The target is the antirestriction protein ArdA from Streptococcus.

Target sequence: MVNFSDEPRRDSVTFFEQILARHDKIFTYQELDNFVYELLLEDGTKYLVWLTNKYTVSINDVVEKIAEGLDALVTISGWNDYTYEAKEYALQQHFGLFKIREFMGALNYPDPSQYYMEIDEEDGKRLYGEHGYKFD

Starting minibinder sequence: MRRRRRRRRERRRALARELAEYLQSEEDYRAIFQIMMRLLRRGEDNLSPREAELLDFLFDIIFAIFEIRNQ

Predicted structure:
């Protein structure tokens, strides 16, 4: 069967798992079905993450994964991105929407869902060369 | 500023693809991965702007390596 463009390639999955295994805030992880990972974080919480290779993550993708009961979505390739609207909605819903580098940084904060590095300039303000964390 | 940042990103990625042609061994991959992880573990708030750009570049190289492997 031909792999769909949204499915992570084997080398990307291996790369992601190598990072998970070595992140200071992740005690352990388990792959469930369909590229969903259950992380046991250092503070004892469980964090459900969906890994995708989708080139541009939209708000509909976020809505779908929230409805599935997940905590976060990571688009893995260095060239993948998400729309401004998707990120704004994810922030409002306390759902984590990340590129891989954002994901790694986000786990260092109390609510990872509020972490961001860049917002699409086409749709809004962009933090030039910096990252942000929204506090409640 | 949009065009300047987009052009900078595009140039970095083009360079990463060019370098990845020469960095195909497992030893090369492991070395790049280890440097990347050292920077990630230091924490985003503890990186200089230069180190943050290096981290972006290392990610671009790793994914360029994957692209070449899958050709």
């Amino acid at each position: 069967m031909v792999n769909f463009s949204d499915e992570p390639r084997r080398d990307s999955v291996t790369f992601f798992e190598q990072i998970l295994a070595r992140h200071d805030k992740i005690f352990t992880y388990q792959e469930l079905d369909n590229f969903v990972y259950e992380l046991l974080l250092e503070d004892g919480t469980k964090y459900l993450v969906w890994l995708t290779n989708k080139y541009t993550v939209s708000i509909n993708d976020v809505v779908e994964k929230i409805a599935e009961g997940l905590d976060a979505l990571v688009t893995i390739s260095g060239w993948n991105d998400y729309t401004y609207e998707a990120k704004e909605y994810a922030l409002q819903q306390h759902f984590g929407l990340f590129k891989i580098r954002e994901f790694m940084g986000a786990l260092n904060y109390p609510d990872p869902s509020q972490y961001y590095m860049e917002i699409d300039e086409e749709d809004g303000k962009r933090l030039y060369g910096e990252h942000g964390y929204k506090f409640d | 500023m949009r065009r300047r940042r987009r052009r900078r990103r595009e140039r970095r990625r083009a360079l990463a693809r060019e370098l990845a042609e020469y960095l195909q061994s497992e030893e090369d991959y492991r070395a790049i991965f280890q440097i990347m992880m050292r920077l990630l573990r230091r924490g985003e708030d503890n990186l200089s702007p230069r180190e943050a750009e290096l981290l972006d570049f290392l990610f671009d190289i790793i994914f360029a390596i994957f692209e070449i492997r899958n050709q």

All structures and binding effects here come from computation, not measurement.

## Design 1

What happens to binding when the starting binder carries F33L, F63I and E67D?

Prediction: Binding probably deteriorates sharply. On the binder's second helix, Leu33 keeps most of Phe33's contacts but loses the target's Ile19. On the third, Phe63 lies against the target's Phe15, Ile76, Ser77 and Trp79, and Glu67 against Trp79, while neither replacement finds a steady partner. The pose shifts, and the smaller side chains may leave this surface poorly covered.

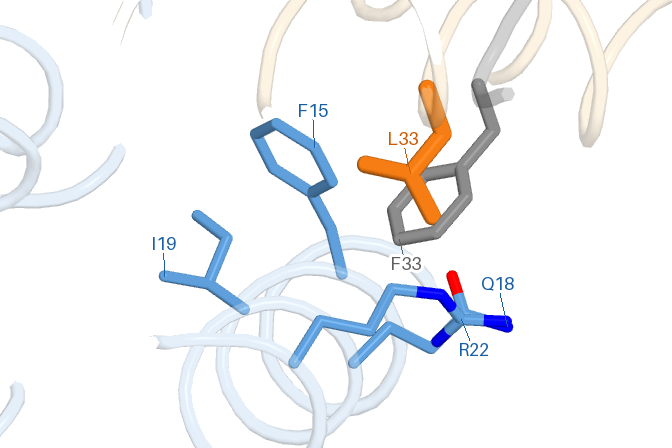
F33L beside the target's Phe15, Gln18, Ile19 and Arg22, with the old side chain gray, the new one orange and the target's residues blue. Only one of the repeated predictions is pictured each time, with dashes for its possible hydrogen bonds; the text goes by what most predictions agree on, which may be fewer bonds.

## Design 2

Is binding preserved, improved or reduced following E21Q and F63L?

Prediction: Greatly reduced. Binder position 21, on the first helix, has no steady target contact either way. Leu63 gives up the aromatic ring's packing and only grazes the target's Gly78. The binder moves, and its Arg13 loses the target's Gly78 and Trp79, suggesting a looser fit along that loop.

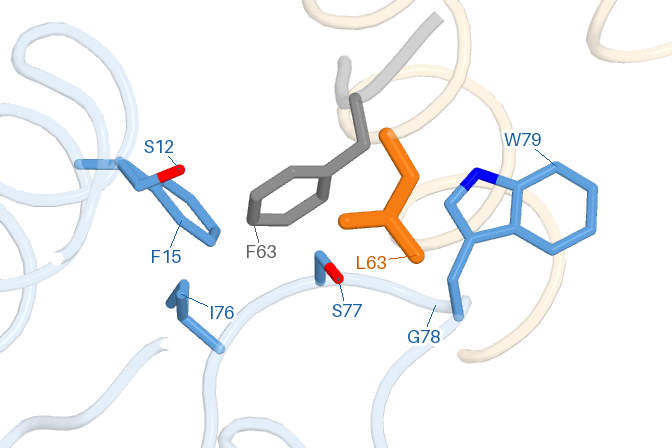
F63L near the target's Phe15, Ile76, Ser77, Gly78 and Trp79.

## Design 3

What is the expected binding outcome of R13K with F63L?

Prediction: Probably much weaker binding. The binder's Arg13, on the first helix, hydrogen bonds to the backbone of the target's Gly78 and rests on Trp79; Lys13 does neither in the shifted pose. Leu63 meets Gly78 but misses the target's Phe15. A new salt bridge from binder Arg9 to target Asp120 apparently cannot compensate.

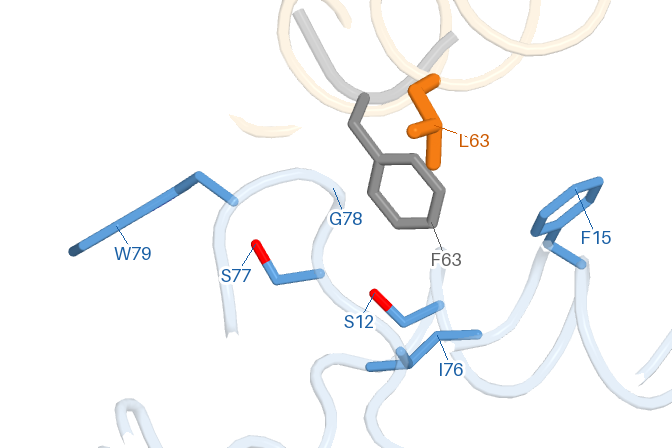
F63L with the target's Phe15 and the stretch from Ile76 to Trp79.

## Design 4

Could you say whether R9K, F33Q and R41S together favor binding?

Prediction: No, they are strongly unfavorable. Binder position 9 has no steady contact before or after. Gln33 trades broad aromatic packing for a hydrogen bond to the target's Gln18. Further along the second helix, Ser41 loses Arg41's salt bridge to the target's Asp24 and its hydrogen bond to the Arg22 backbone. Either loss could contribute, and the starting binder remains the best design so far.

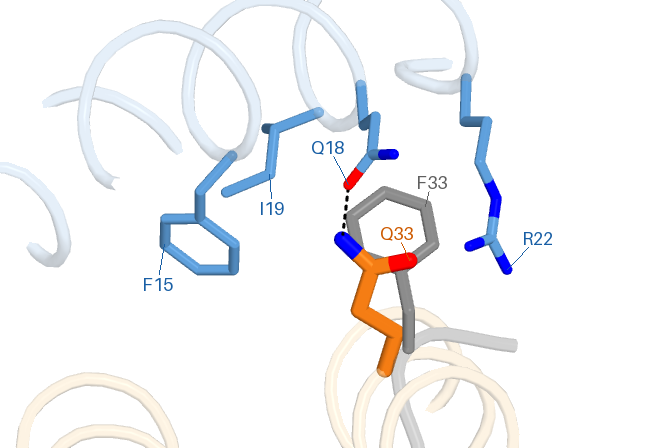
F33Q beside the target's Phe15, Gln18, Ile19 and Arg22.

## Design 5

Would F59T with F63L be a step backward for this binder?

Prediction: No, a step forward. On the third helix, Phe59 packs against the target's Phe15, Ile100 and Arg101, whereas Thr59 only brushes that region. The pose shifts, Leu63 reaches the target's Phe15 and Gly78, and the binder's Met36 and Leu40 gain the target's Met104 and His23, respectively. Removing bulk may let the helices settle differently, though neither substitution is tested alone. Both are carried forward.

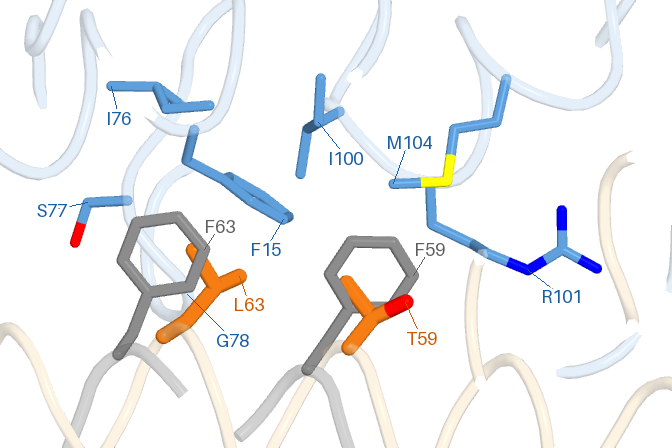
F59T and F63L among the target's Phe15, Gly78, Ile100, Arg101 and Met104.

## Design 6

Do E44K and I62V reduce affinity relative to the new best design so far?

Prediction: Yes, considerably. Glu44, in the loop after the binder's second helix, forms a salt bridge with the target's Arg101. Lys44 instead meets the target's Tyr109, Tyr116 and Met117. On the third helix, Val62 scarcely reaches the target's Phe15, which Ile62 packs against. The altered pose also brings binder arginines near the target's Arg101 and Arg22, probably adding repulsion.

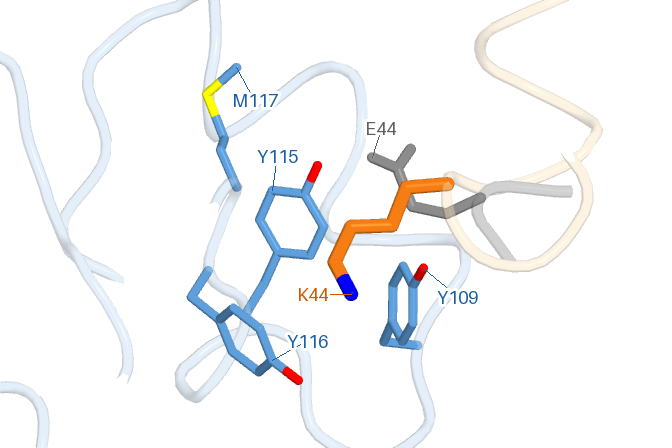
E44K near the target's Tyr109, Tyr115, Tyr116 and Met117, with the old binder laid onto the new pose.

## Design 7

What happens to binding when the binder carries G43T, E44H and E67M?

Prediction: Binding probably deteriorates. Binder loop position 43 just brushes the target's Asn108 as either residue. His44 lacks the negative charge that pairs with the target's Arg101, and Met67 lies against the target's Trp79 without Glu67's hydrogen bond. Losing these polar links may explain the decline.

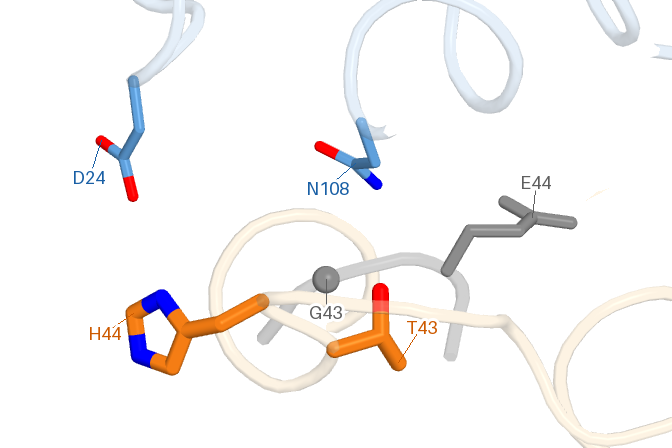
G43T and E44H near the target's Asp24 and Asn108, with the old binder laid onto the new pose.

## Design 8

Is binding preserved, improved or reduced following E44K alone?

Prediction: Greatly reduced. The binder's Lys44 finds the target's Tyr115 and the backbone of Tyr116, but the salt bridge to Arg101 disappears, as does binder Leu55's packing on that arginine. This isolates position 44 and suggests that the new contacts cannot replace an acid beside the target's positive charge.

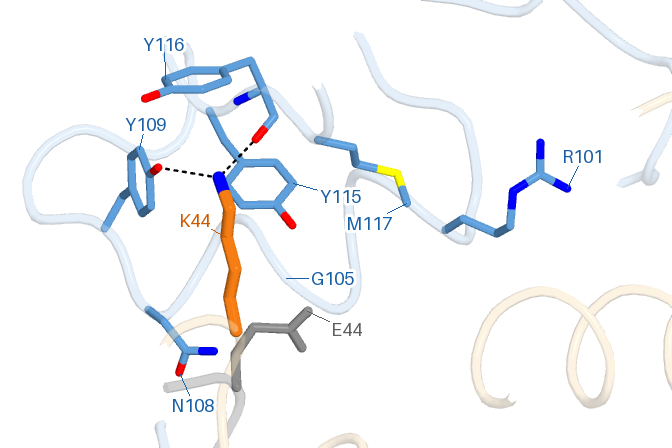
E44K among the target's Arg101, Gly105, Tyr115 and Tyr116.

## Design 9

What is the expected binding outcome of E44T, L55E and L63T?

Prediction: Probably greatly diminished binding. The binder has no reliable modelled placement, so its new contacts are unknown. The substitutions remove the acid facing the target's Arg101 and turn two third-helix leucines polar, one lying on Arg101 and the other on the target's Phe15 and Gly78. Any of these could matter.

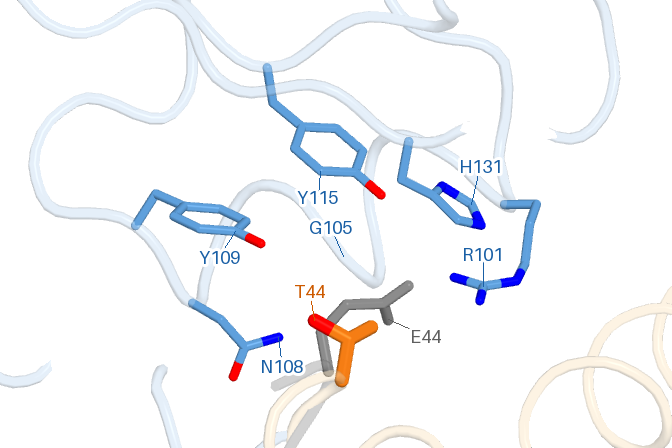
E44T near the target's Arg101, Gly105 and Tyr109, with the variant laid onto the earlier design's pose.

## Design 10

Is L63V a favorable change for binding?

Prediction: No, it is strongly unfavorable. The binder's Leu63 touches the target's Phe15 and Gly78, while Val63 meets only Ser77. Valine is still hydrophobic, but it seems too short to reach Phe15 from here, and its branching near the backbone suits a helix less well.

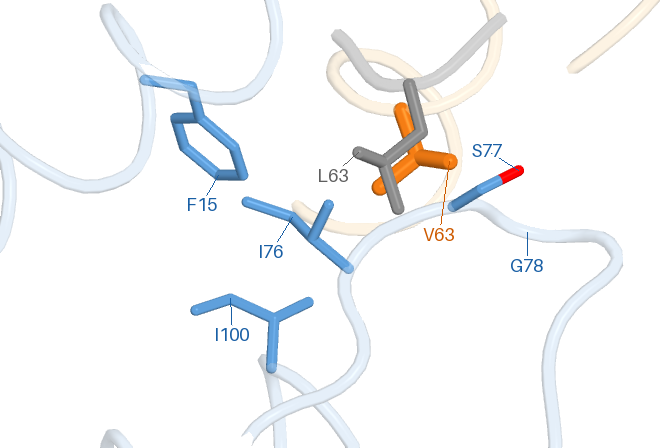
L63V beside the target's Phe15, Ser77 and Gly78.

## Design 11

Would F66H with E67Q be a step backward?

Prediction: Yes, binding worsens markedly. Late in the binder's third helix, His66 keeps Phe66's contacts with the target's Asp11 and Phe15 and adds hydrogen bonding to Asp11, but loses Ser12. Gln67 retains the hydrogen bond to the target's Trp79. However, the pose shifts and binder Met36 leaves the target's Phe15, Ile19 and Met104. That lost hydrophobic packing may outweigh the polar gains.

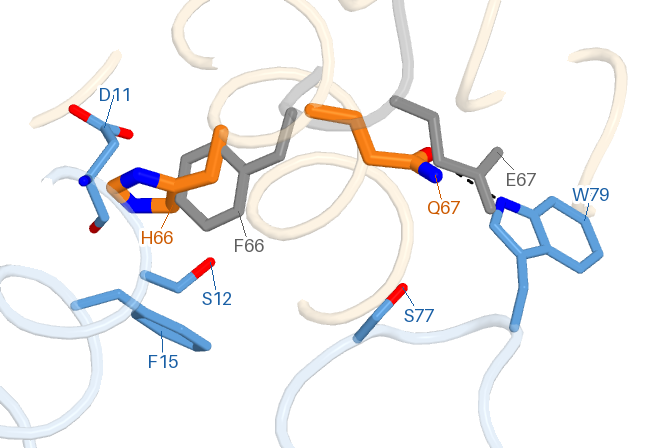
F66H and E67Q near the target's Asp11, Ser12, Phe15 and Trp79.

## Design 12

Do M1N, R13K and R41K reduce the binder's affinity?

Prediction: No, they raise it. At the binder's tip, Asn1 grazes the target's Glu121, where Met1 has no steady partner. Lys13 stays on the target's Trp79 and, unlike in Design 3, hydrogen bonds to the Gly78 backbone. Lys41 gives up Arg41's bonds to the target's Arg22 and Asp24, while binder Glu44 gains packing on target Tyr109. These mixed changes do not single out a cause. All three substitutions are carried forward.

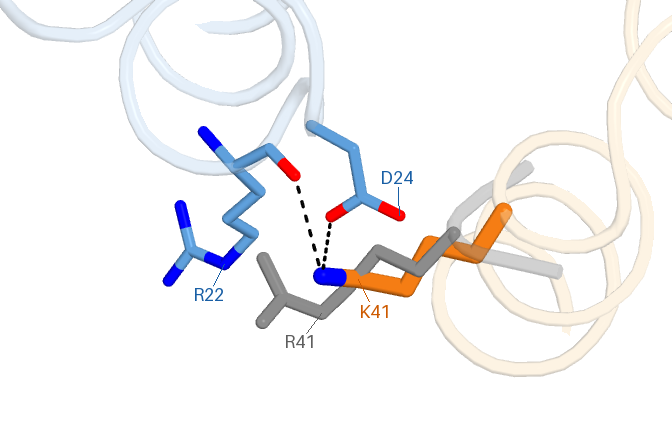
R41K beside the target's Arg22 and Asp24.

## Design 13

What happens to binding when the best design so far carries L40M and L55E?

Prediction: Binding probably deteriorates sharply. On the binder's second helix, Met40 keeps Leu40's contacts with the target's His23 and Met104. Glu55 adds a salt bridge to the target's Arg101, but binder Glu44 loses its own, so the acids may compete. The binder's Phe33 and Met36 also come away from the target's Ile19.

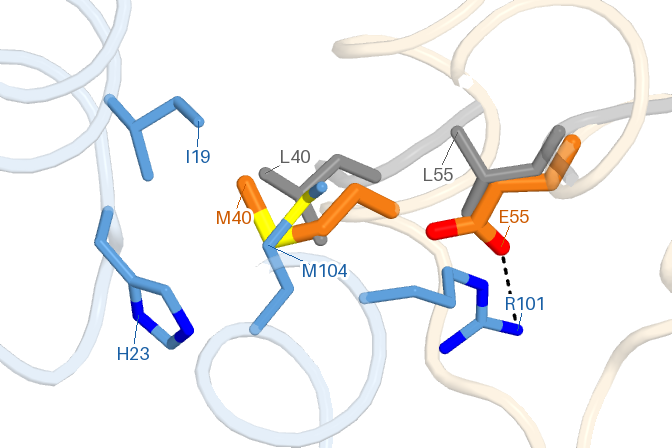
L40M and L55E among the target's Ile19, His23, Arg101 and Met104.

## Design 14

Is binding preserved, improved or reduced following F66W?

Prediction: Greatly reduced. The binder's Trp66 still meets the target's Asp11 and Phe15 but exchanges Ser12 for Thr14. Binder Met36 loses the target's Phe15 and Ile19, and binder Arg69 loses its salt bridge to Asp11. The larger ring may disturb the fit along this target helix.

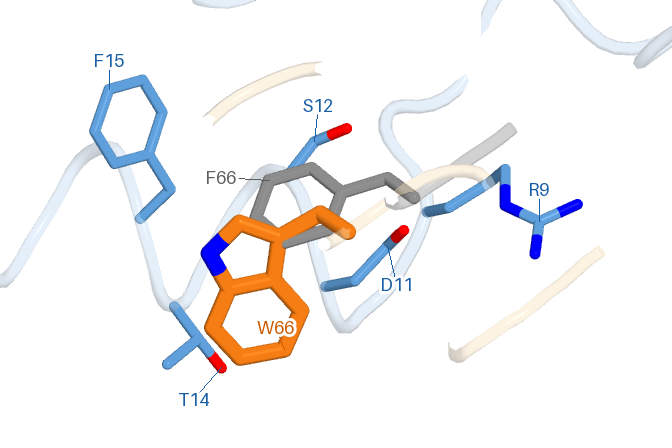
F66W beside the target's Asp11, Ser12, Thr14 and Phe15.

## Design 15

What is the expected binding outcome of Y29F with I62V?

Prediction: Probably much weaker binding. On the binder's second helix, Phe29 lacks the hydroxyl with which Tyr29 can hydrogen bond to the target's Gln18. Val62 still touches the target's Phe15, but with a smaller side chain, and binder Met36 loses target Ile19. Both the missing bond and the thinner packing could contribute.

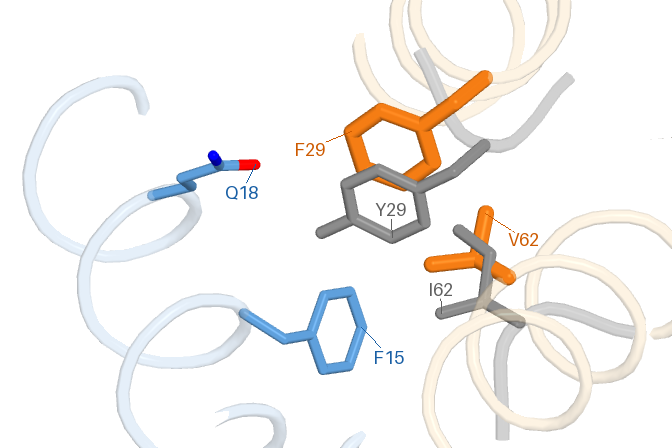
Y29F and I62V near the target's Phe15 and Gln18.

## Design 16

Do L55Y and I62K make a favorable pair for binding?

Prediction: No, a strongly unfavorable one. No dependable pose emerges, so any explanation is tentative. Tyr55 brings a bulky ring where the binder's leucine rests on the target's Arg101, and Lys62 brings a charge where its isoleucine meets the target's nonpolar Phe15.

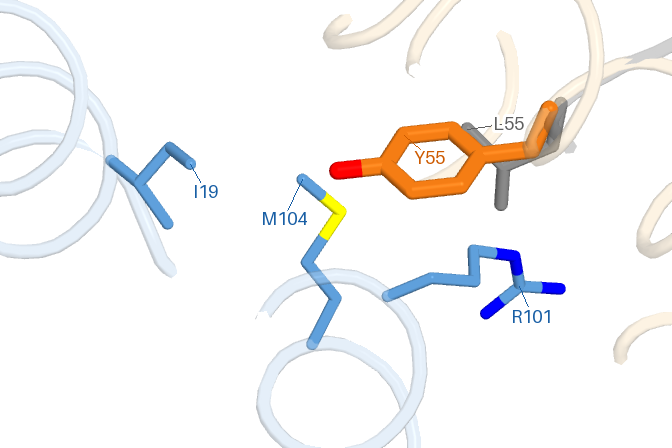
L55Y near the target's Ile19, Arg101 and Met104, with the variant laid onto the earlier design's pose.

## Design 17

Would R4T be a step backward?

Prediction: No, more like standing still. Arg4, early in the binder's first helix, has no steady target contact, and Thr4 only skims the target's Glu121. Binder Arg5 gains a hydrogen bond to the backbone of target Ile119, with little apparent benefit. The substitution is not kept.

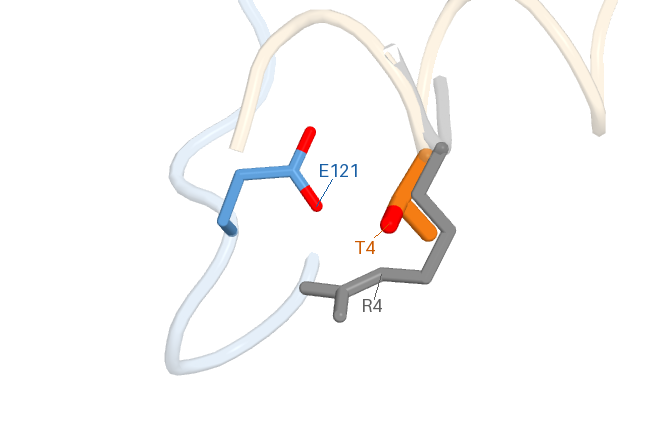
R4T near the target's Glu121.

## Design 18

Does L40V reduce the binder's affinity?

Prediction: No, it raises it. The binder's Val40 packs against the target's His23 and Met104, just as Leu40 does, so the contacts do not explain the gain. A compact hydrophobic side chain may simply fit more comfortably. L40V is carried forward.

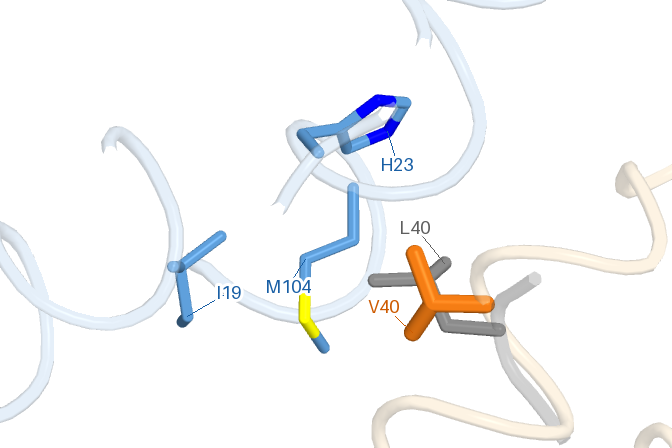
L40V among the target's Ile19, His23 and Met104.

## Design 19

What happens to binding when the binder carries R5W and E44L?

Prediction: Binding probably deteriorates sharply. The binder's Arg5 forms a salt bridge with the target's Glu118 and hydrogen bonds to the Ile119 backbone; Trp5 moves to the target's Gly124 instead. Leu44 keeps the target's Gly105 but loses Arg101, Tyr109 and Tyr115. Removing charge partners at both sites plausibly accounts for the drop.

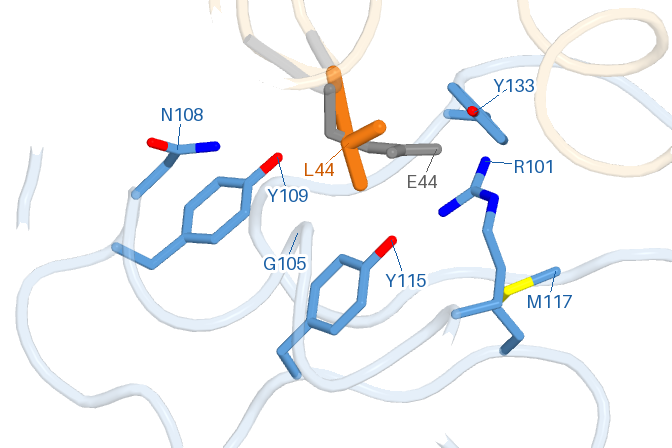
E44L among the target's Arg101, Gly105, Tyr109 and Tyr115.

## What this target wants

Design 18 is the overall best, carrying M1N, R13K, L40V, R41K, F59T and F63L. It is predicted to bind far better than the starting binder, with a confidently modelled interface.

Final sequence: NRRRRRRRRERRKALARELAEYLQSEEDYRAIFQIMMRLVKRGEDNLSPREAELLDFLTDIILAIFEIRNQ

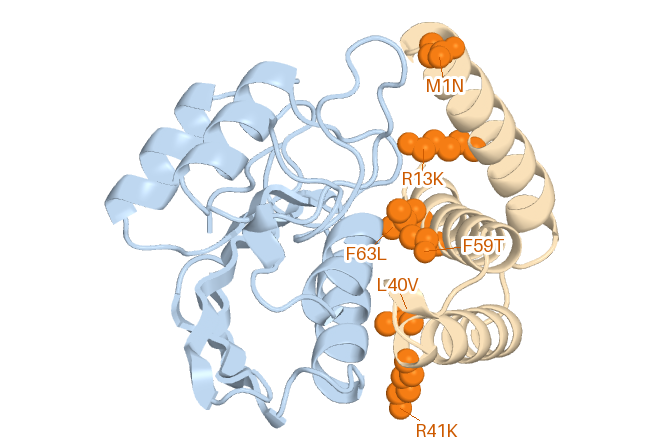
The whole final complex, with the target pale blue, the binder pale orange and the side chains that differ from the start shown as orange spheres.

The predictions favor well-fitted hydrophobic side chains around the target's Phe15, Ile19 and Met104, supplied by the binder's Phe33, Met36, Met37, Val40, Ile62, Leu63 and Phe66. Size matters in both directions: valine improves on leucine at 40 but falls well short of it at 63, and tryptophan does much worse than phenylalanine at 66. Leu63 is favored with Thr59, but not in the designs that keep Phe59.

Around this core, the predictions favor complementary polar groups. The binder's Glu44 and Asp56 pair with the target's Arg101, with binder Leu55 packed alongside. The binder's Arg2, Arg5 and Arg9 meet the target's acidic loop at Glu118 and Asp120, and binder Arg69 pairs with target Asp11. Binder Tyr29 hydrogen bonds to target Gln18, and binder Lys13 to the backbone of target Gly78. Most of these roles rest on modelled contacts rather than isolated substitutions.

The predictions argue against replacing the binder's Glu44, particularly with a positive charge. More tentatively, they disfavor polar replacements for the residues covering the target's Phe15 at binder positions 33, 62, 63 and 66, and new hydrogen bonds or salt bridges that come at the cost of existing packing.